# Nanobody substitutions at the surface of ComFB

The target is the bacterial competence protein ComFB: MESAGVHNYMEQLVLDQLRLHPDSHAMDVDSREDVACIALNQLAPRYIRHDVDMAFYMAPAEQELLEERVSMALQEAFDKVRSMPRHG

The starting nanobody, numbered sequentially along its chain, is: EVQLVESGGGLVQPGGSLTLSCAASGFTGGLPPMAWYRQAPGKKRELVAGITRGGTTIYMDSVKGRFTISRDNAKNSVYLQMNSLRAEDTAVYYCAALESTYSDDWYWGQGTLVTVSS

All structures and effects on binding here come from a structure prediction model, so they are plausible guesses rather than measurements.

## CDR1 and CDR2

Binder P32, in CDR1, has no lasting contact with the target. What does P32S do?

Prediction: The variant is less likely to bind, by the model, and the starting design remains the parent sequence. S32 makes no lasting contact either, so contacts do not explain the result. Proline restricts the backbone and may help hold this loop in shape.

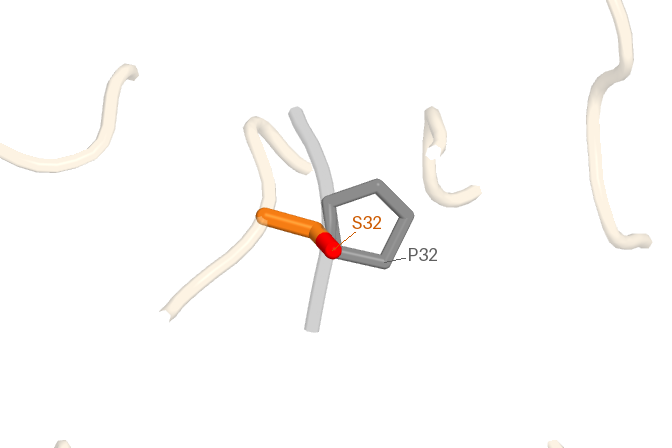
P32S is shown with the old side chain gray and the new one orange; target residues are blue in close-ups, but none is near enough to appear here. These views use one predicted model apiece and draw its polar contacts as dashes; some don't hold up in repeat predictions, and the text doesn't count them.

Binder I51, in CDR2, only grazes target L20. How does the polar substitution I51N fare?

Prediction: It is predicted to destabilize the complex and is dropped. N51 grazes L20 just as isoleucine did. This position usually faces into the nanobody's own fold, where an amide may support CDR2 less well than a hydrocarbon.

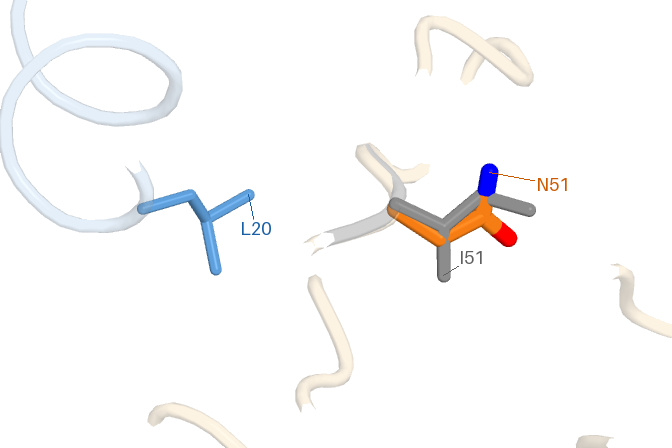
I51N is shown beside target L20.

Binder G55, also in CDR2, lightly brushes target E67. What follows from G55L?

Prediction: The variant is about as likely to bind as the parent sequence, by the model, and is not kept. L55 finds no lasting partner, and binder T56 stops packing against E67. The added hydrophobic surface apparently goes unused.

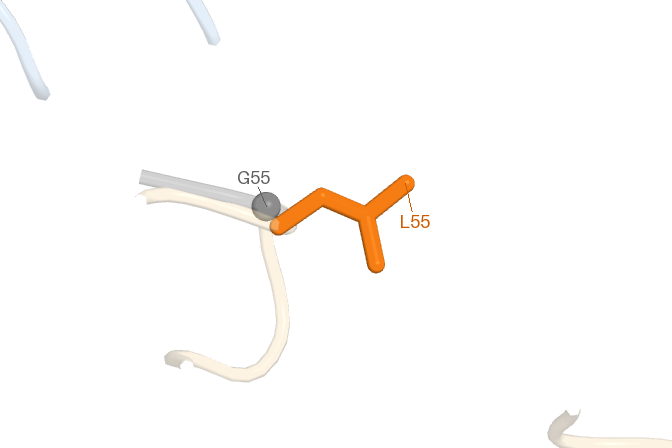
G55L is shown with no target residue near enough to draw.

In CDR2, binder I58 lies against target Q17, L20 and H21, while I51 grazes L20. What happens when I51V + I58V shortens both?

Prediction: The pair is predicted to destabilize the complex, so both isoleucines stay. V51 still grazes L20, while V58 meets target L20, H21 and P22 but no longer Q17. That shorter reach may matter, although the two substitutions cannot be judged separately.

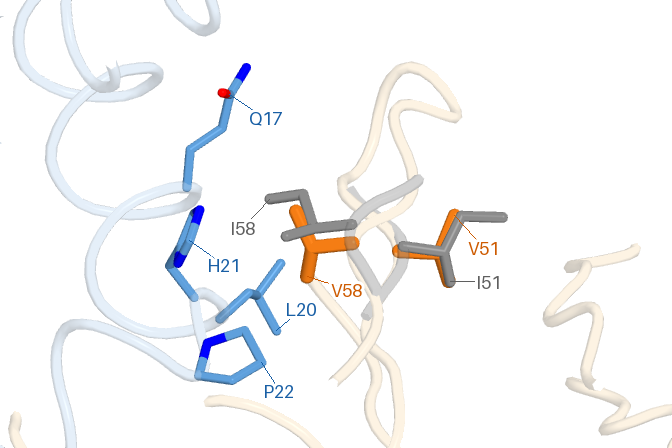
I51V + I58V is shown with target Q17, L20, H21 and P22.

## CDR3 beside target D16 and R19

Binder T101, in CDR3, rests against target Q12 and L15, hydrogen-bonds to D16 and has a backbone hydrogen bond to R19. What is the effect of removing its methyl group with T101S?

Prediction: The variant is more likely to bind, by the model, and becomes the parent sequence. S101 keeps the hydrogen bonds and the Q12 contact but leaves L15. Binder Y102 gains contact with target E11, while binder T56 loses its packing against target E67. The smaller side chain may let CDR3 settle more comfortably against the helix while still offering D16 a hydroxyl.

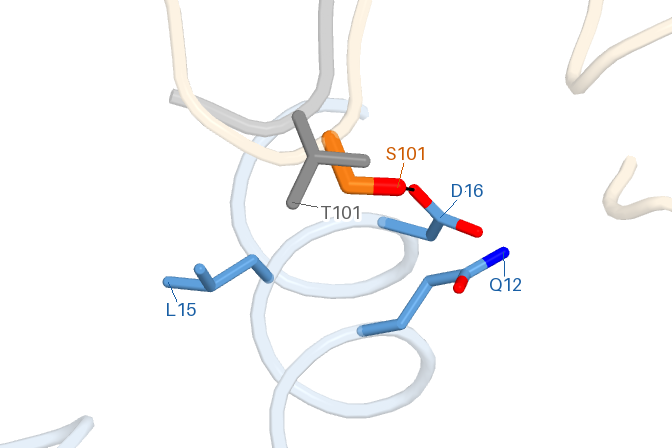
T101S is shown with target Q12, L15 and D16.

Binder S101 now touches target Q12 and hydrogen-bonds to D16 and R19. How does the site respond to S101I?

Prediction: This substitution is predicted to destabilize the complex greatly, and serine stays. The model cannot place the binder reliably, so there are no new contacts to interpret. Isoleucine is bulkier and has no hydroxyl, which probably suits the space beside the D16 carboxylate poorly.

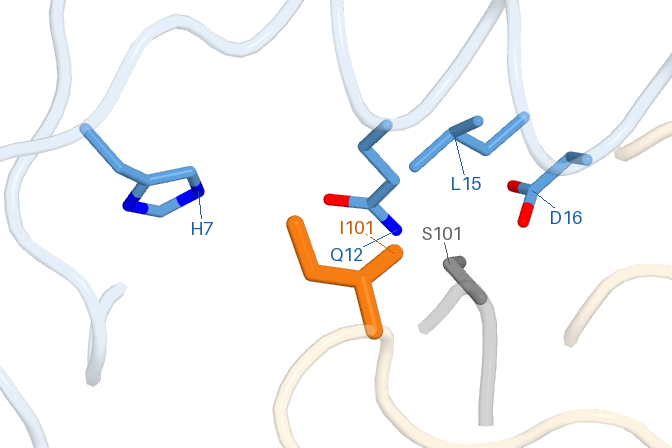
S101I is shown with target H7, Q12, L15 and D16.

## The surface from target Q17 to E67

Binder I58 covers target Q17, L20 and H21. What does an aromatic ring do here, in I58F?

Prediction: I58F is predicted to stabilize the complex and joins T101S in the parent sequence. F58 touches the same residues, and binder T52 gains packing against L20. The broader ring plausibly covers this patch more fully, enough to outweigh a new approach of like charges between binder D61 and target D23.

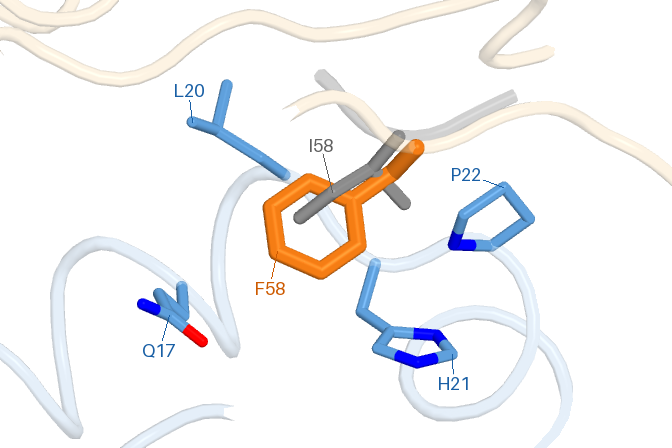
I58F is shown with target Q17, L20, H21 and P22.

Binder T52, in CDR2, touches target L20 and hydrogen-bonds to E67, whereas binder D105, in CDR3, has no lasting target contact. What comes of T52V + D105Q?

Prediction: By the model, this variant is more likely to bind, and both substitutions are carried forward. V52 lies against target D16, Q17 and E67, and binder R53, G55 and T56 gain backbone hydrogen bonds to E67. Q105 has no lasting partner. Binder P33, Y37 and L47 lose their packing against target L20, H25 and H21, respectively. Valine may let the CDR2 backbone cradle the E67 carboxylate, but removing a negative charge at 105 could also help against an acidic target, so neither substitution can take the credit alone.

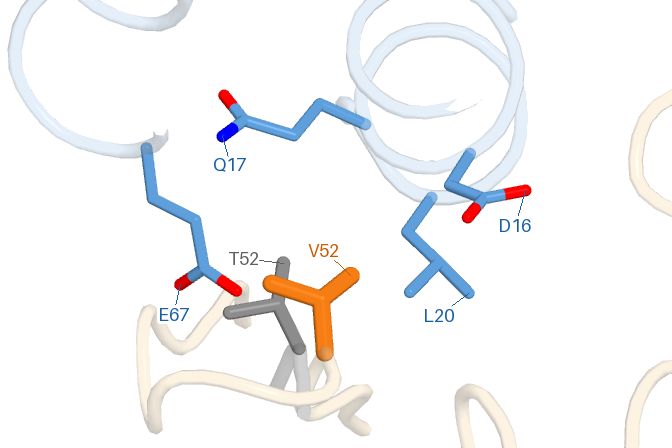
T52V is shown with target D16, Q17, L20 and E67.

Binder P33, in CDR1, sits against target D16, and binder R53, in CDR2, has a backbone hydrogen bond to target E67. How does P33Y + R53H fare?

Prediction: The variant is far less likely to bind, by the model, and is discarded. No reliable arrangement of the complex emerges. Tyrosine might crowd D16 or reshape CDR1, but this pair alone cannot show which substitution is responsible.

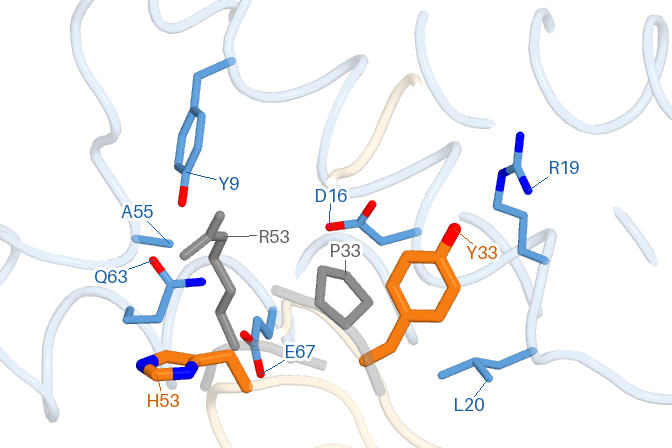
P33Y + R53H is shown with target residues including D16, R19, L20, Q63 and E67.

## The loops near target Q12 and Q63

Binder S101 touches target Q12 and hydrogen-bonds to the acidic D16 and the basic R19. What happens when S101R brings in a positive charge?

Prediction: S101R is predicted to destabilize the complex and is not kept. R101 still touches Q12, but forms a salt bridge with target D53 and gives up the bonds to D16 and R19. Binder Y102 also comes away from target E11, Q12 and L15. The long side chain seems to displace the loop, at a cost the salt bridge does not repay.

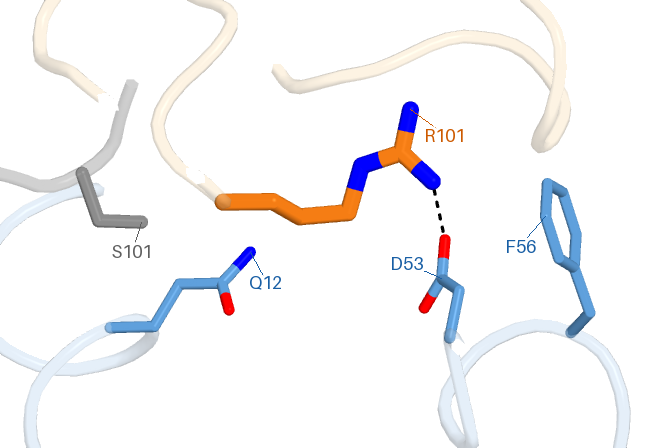
S101R is shown with target Q12, D53 and F56, with the old binder laid onto the new pose.

Binder R53 holds target E67 through a backbone hydrogen bond. What does R53H do on its own?

Prediction: The predicted stability of the complex is essentially unchanged, and arginine stays. H53 rests against target Q63 in place of the E67 bond, and binder W106 loses contact with target R19. Because histidine is tolerated here, the result for P33Y + R53H points toward P33Y, alone or in combination.

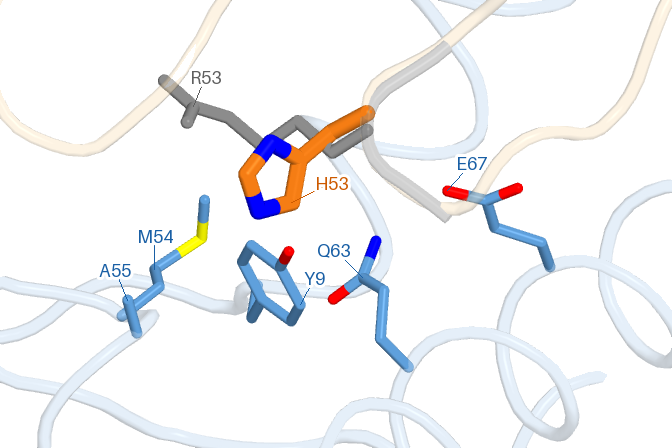
R53H is shown with target Y9, M54, A55, Q63 and E67.

Binder Y102, in CDR3, lies along target E11, Q12 and L15. What is the effect of removing its hydroxyl with Y102F?

Prediction: Binding is about equally likely, by the model, so the parent sequence keeps tyrosine. F102 touches the same residues, which suggests that the ring provides the useful contact and the hydroxyl adds little.

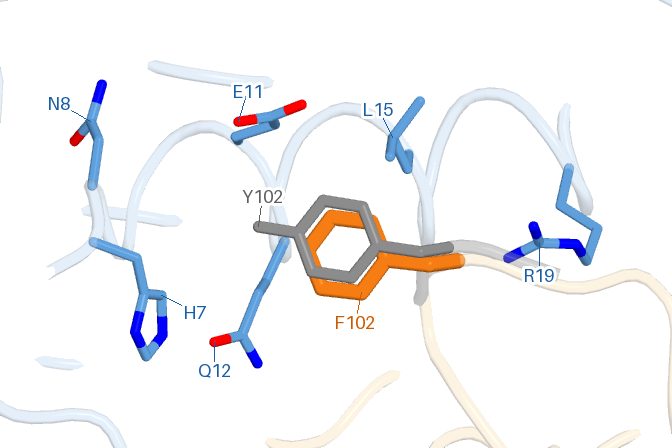
Y102F is shown with target H7, N8, E11, Q12, L15 and R19.

## The target stretch from E11 to P22

Binder F58 now covers target Q17, L20, H21 and P22, while binder S101 touches Q12 and bonds to D16 and R19. What follows from F58S + S101T?

Prediction: Together they are predicted to destabilize the complex, and neither is kept. S58 hydrogen-bonds to the L20 backbone and touches H21, but leaves Q17 and P22. T101 retains the hydrogen bonds and adds packing against target L15 and D16. Among other shifts, binder L47 gains target H21 and P22, while binder Y102 loses E11 and Q12. Threonine was already less favored than serine at 101, and losing the ring at 58 may add to the cost.

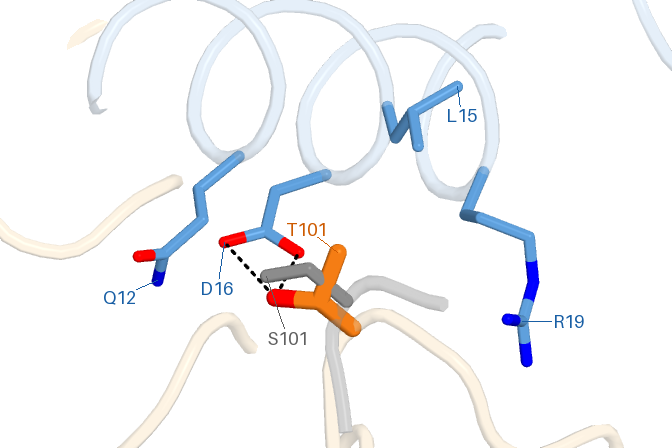
S101T is shown with target Q12, L15, D16 and R19.

In CDR1, binder P33 touches target D16, and binder M34 only skims target L20. How does P33M + M34H compare with the parent sequence?

Prediction: It is less likely to bind, by the model, and is set aside. M33 reaches target D16, R19 and L20, while H34 still skims L20. Binder Y102 moves from target E11 and L15 to H7 and H50, and binder S103 loses its backbone hydrogen bond to R19. The extra CDR1 contact may come at the expense of CDR3's placement, though either substitution could be the cause.

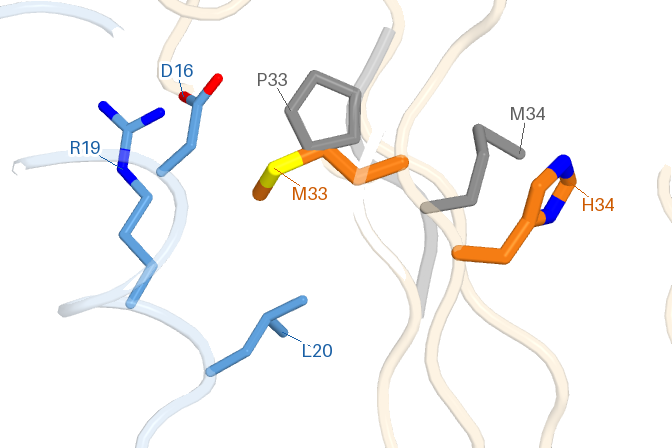
P33M + M34H is shown with target D16, R19 and L20.

Binder P33 meets target D16, and binder Y102 spans target E11, Q12 and L15. What does P33K + Y102W do?

Prediction: A large destabilization of the complex is predicted, and the parent sequence stands. K33 forms a salt bridge with D16, but W102 retains only L15. Binder W106 loses target R19 and L20, and binder R53 loses its bond to target E67. One or both larger side chains probably disturb the fit across the interface, despite the favorable charge pair.

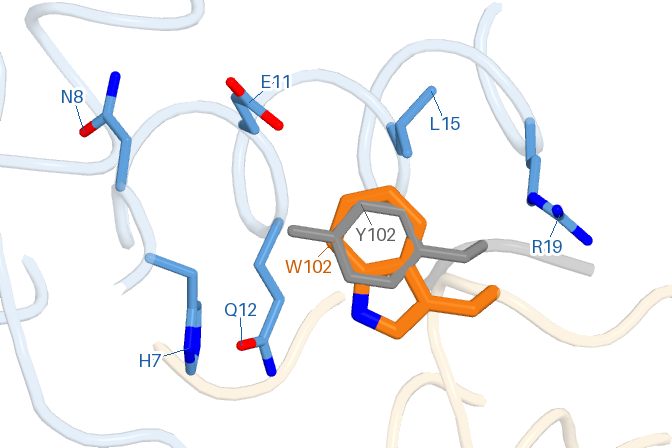
Y102W is shown with target H7, N8, E11, Q12, L15 and R19.

The ring of binder F58 spans target Q17, L20, H21 and P22. How does a smaller hydrophobic residue fare, in F58V?

Prediction: By the model, the variant is less likely to bind, so phenylalanine stays. V58 keeps L20, H21 and P22 but misses Q17, as it did in I51V + I58V. Binder P33 and L98 gain contact with target L20 and D16, respectively, without making up the difference. This single substitution supports the idea that position 58 benefits from size and reach.

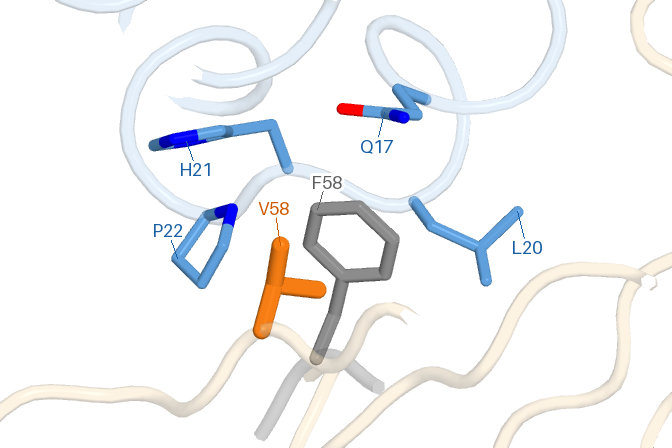
F58V is shown with target Q17, L20, H21 and P22.

With binder F58 against target Q17, L20, H21 and P22, and binder S101 engaging Q12, D16 and R19, what results from F58A + S101T?

Prediction: The pair is predicted to destabilize the complex and is dropped. A58 touches only H21, while T101 keeps the hydrogen bonds and again adds packing against target L15 and D16. Binder P33, Y37 and L47 pick up contacts, but Y102 loses target Q12 and D104 loses its salt bridge to target R19. Both substitutions plausibly contribute, given the single changes at these positions.

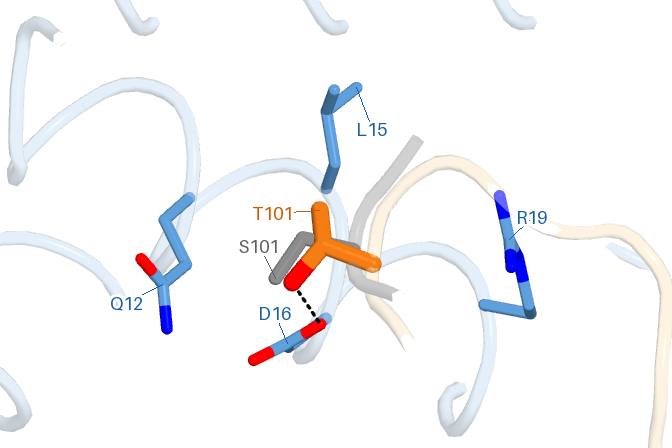
The S101T half of the pair is shown with target Q12, L15, D16 and R19.

## The edges at target E67 and D53

Binder T56, in CDR2, rests against target E67 and hydrogen-bonds to it through both backbone and side chain. What happens with the similarly shaped valine, in T56V?

Prediction: The variant is about as likely to bind as before, by the model, and is not adopted. V56 still lies against E67, without the hydrogen bonds. Neighboring CDR2 backbone groups may hold the carboxylate well enough on their own.

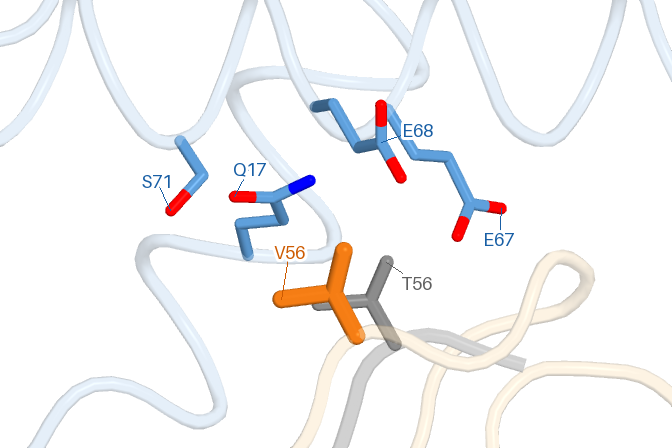
T56V is shown with target Q17, E67, E68 and S71.

Binder G29, in CDR1, makes only glancing contact with target A55. What is the effect of G29N?

Prediction: It is predicted to leave the stability of the complex much the same, and glycine stays. N29 touches and hydrogen-bonds to target D53. A bond at the rim of the interface may do little more than replace one with water.

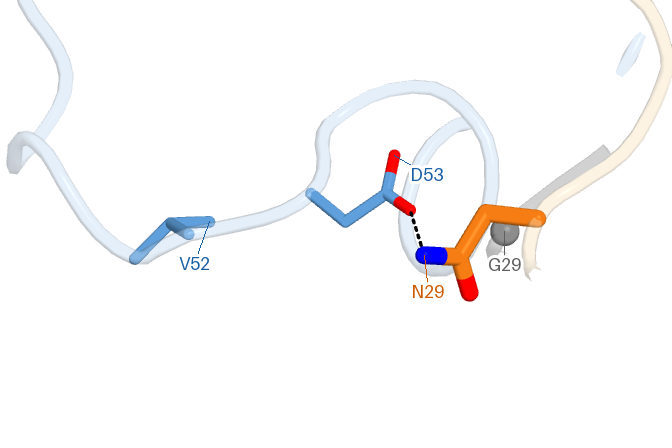
G29N is shown with target V52 and D53.

## The interface as a whole

The best design carries T52V + I58F + T101S + D105Q. By the model, it is far more likely to bind than the starting nanobody, and its interface is predicted with confidence.

Its sequence is: EVQLVESGGGLVQPGGSLTLSCAASGFTGGLPPMAWYRQAPGKKRELVAGIVRGGTTFYMDSVKGRFTISRDNAKNSVYLQMNSLRAEDTAVYYCAALESSYSDQWYWGQGTLVTVSS

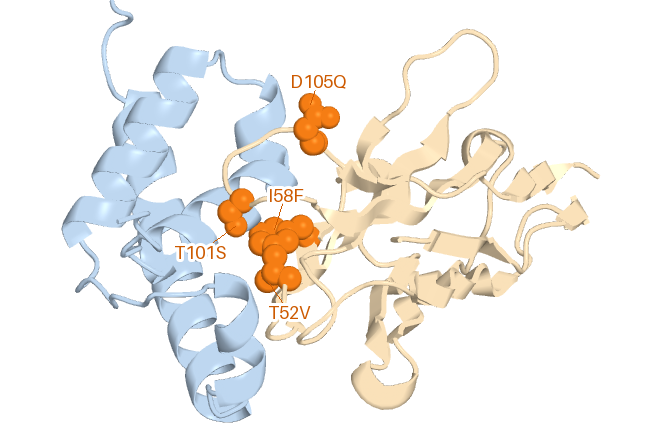
The final complex is shown with the target pale blue, the binder pale orange and the side chains that differ from the start as orange spheres.

The predictions favor a binder that fits closely along the target helix bearing Q12, D16, R19 and L20. In CDR3, they prefer serine at 101, small and able to hydrogen-bond to target D16, and tyrosine or phenylalanine at 102, against target E11, Q12 and L15. Binder L98, S103, D104 and W106 surround target R19 with packing, a backbone hydrogen bond and a salt bridge, although these positions were not varied.

In CDR2, the predictions favor a broad hydrophobic side chain at 58, with phenylalanine the best of those tried. They also favor the arrangement seen with T52V + D105Q, in which the backbone of binder residues 53 to 56 holds target E67. The side chains at 53, 55 and 56 appear more forgiving.

The model argues against bulk at 101, small residues at 58, asparagine at 51 and serine in place of P32. P33 is also best left alone, though it was changed only in pairs. A new salt bridge or hydrogen bond brings no predicted gain here when it comes with the loss of established packing along the helix.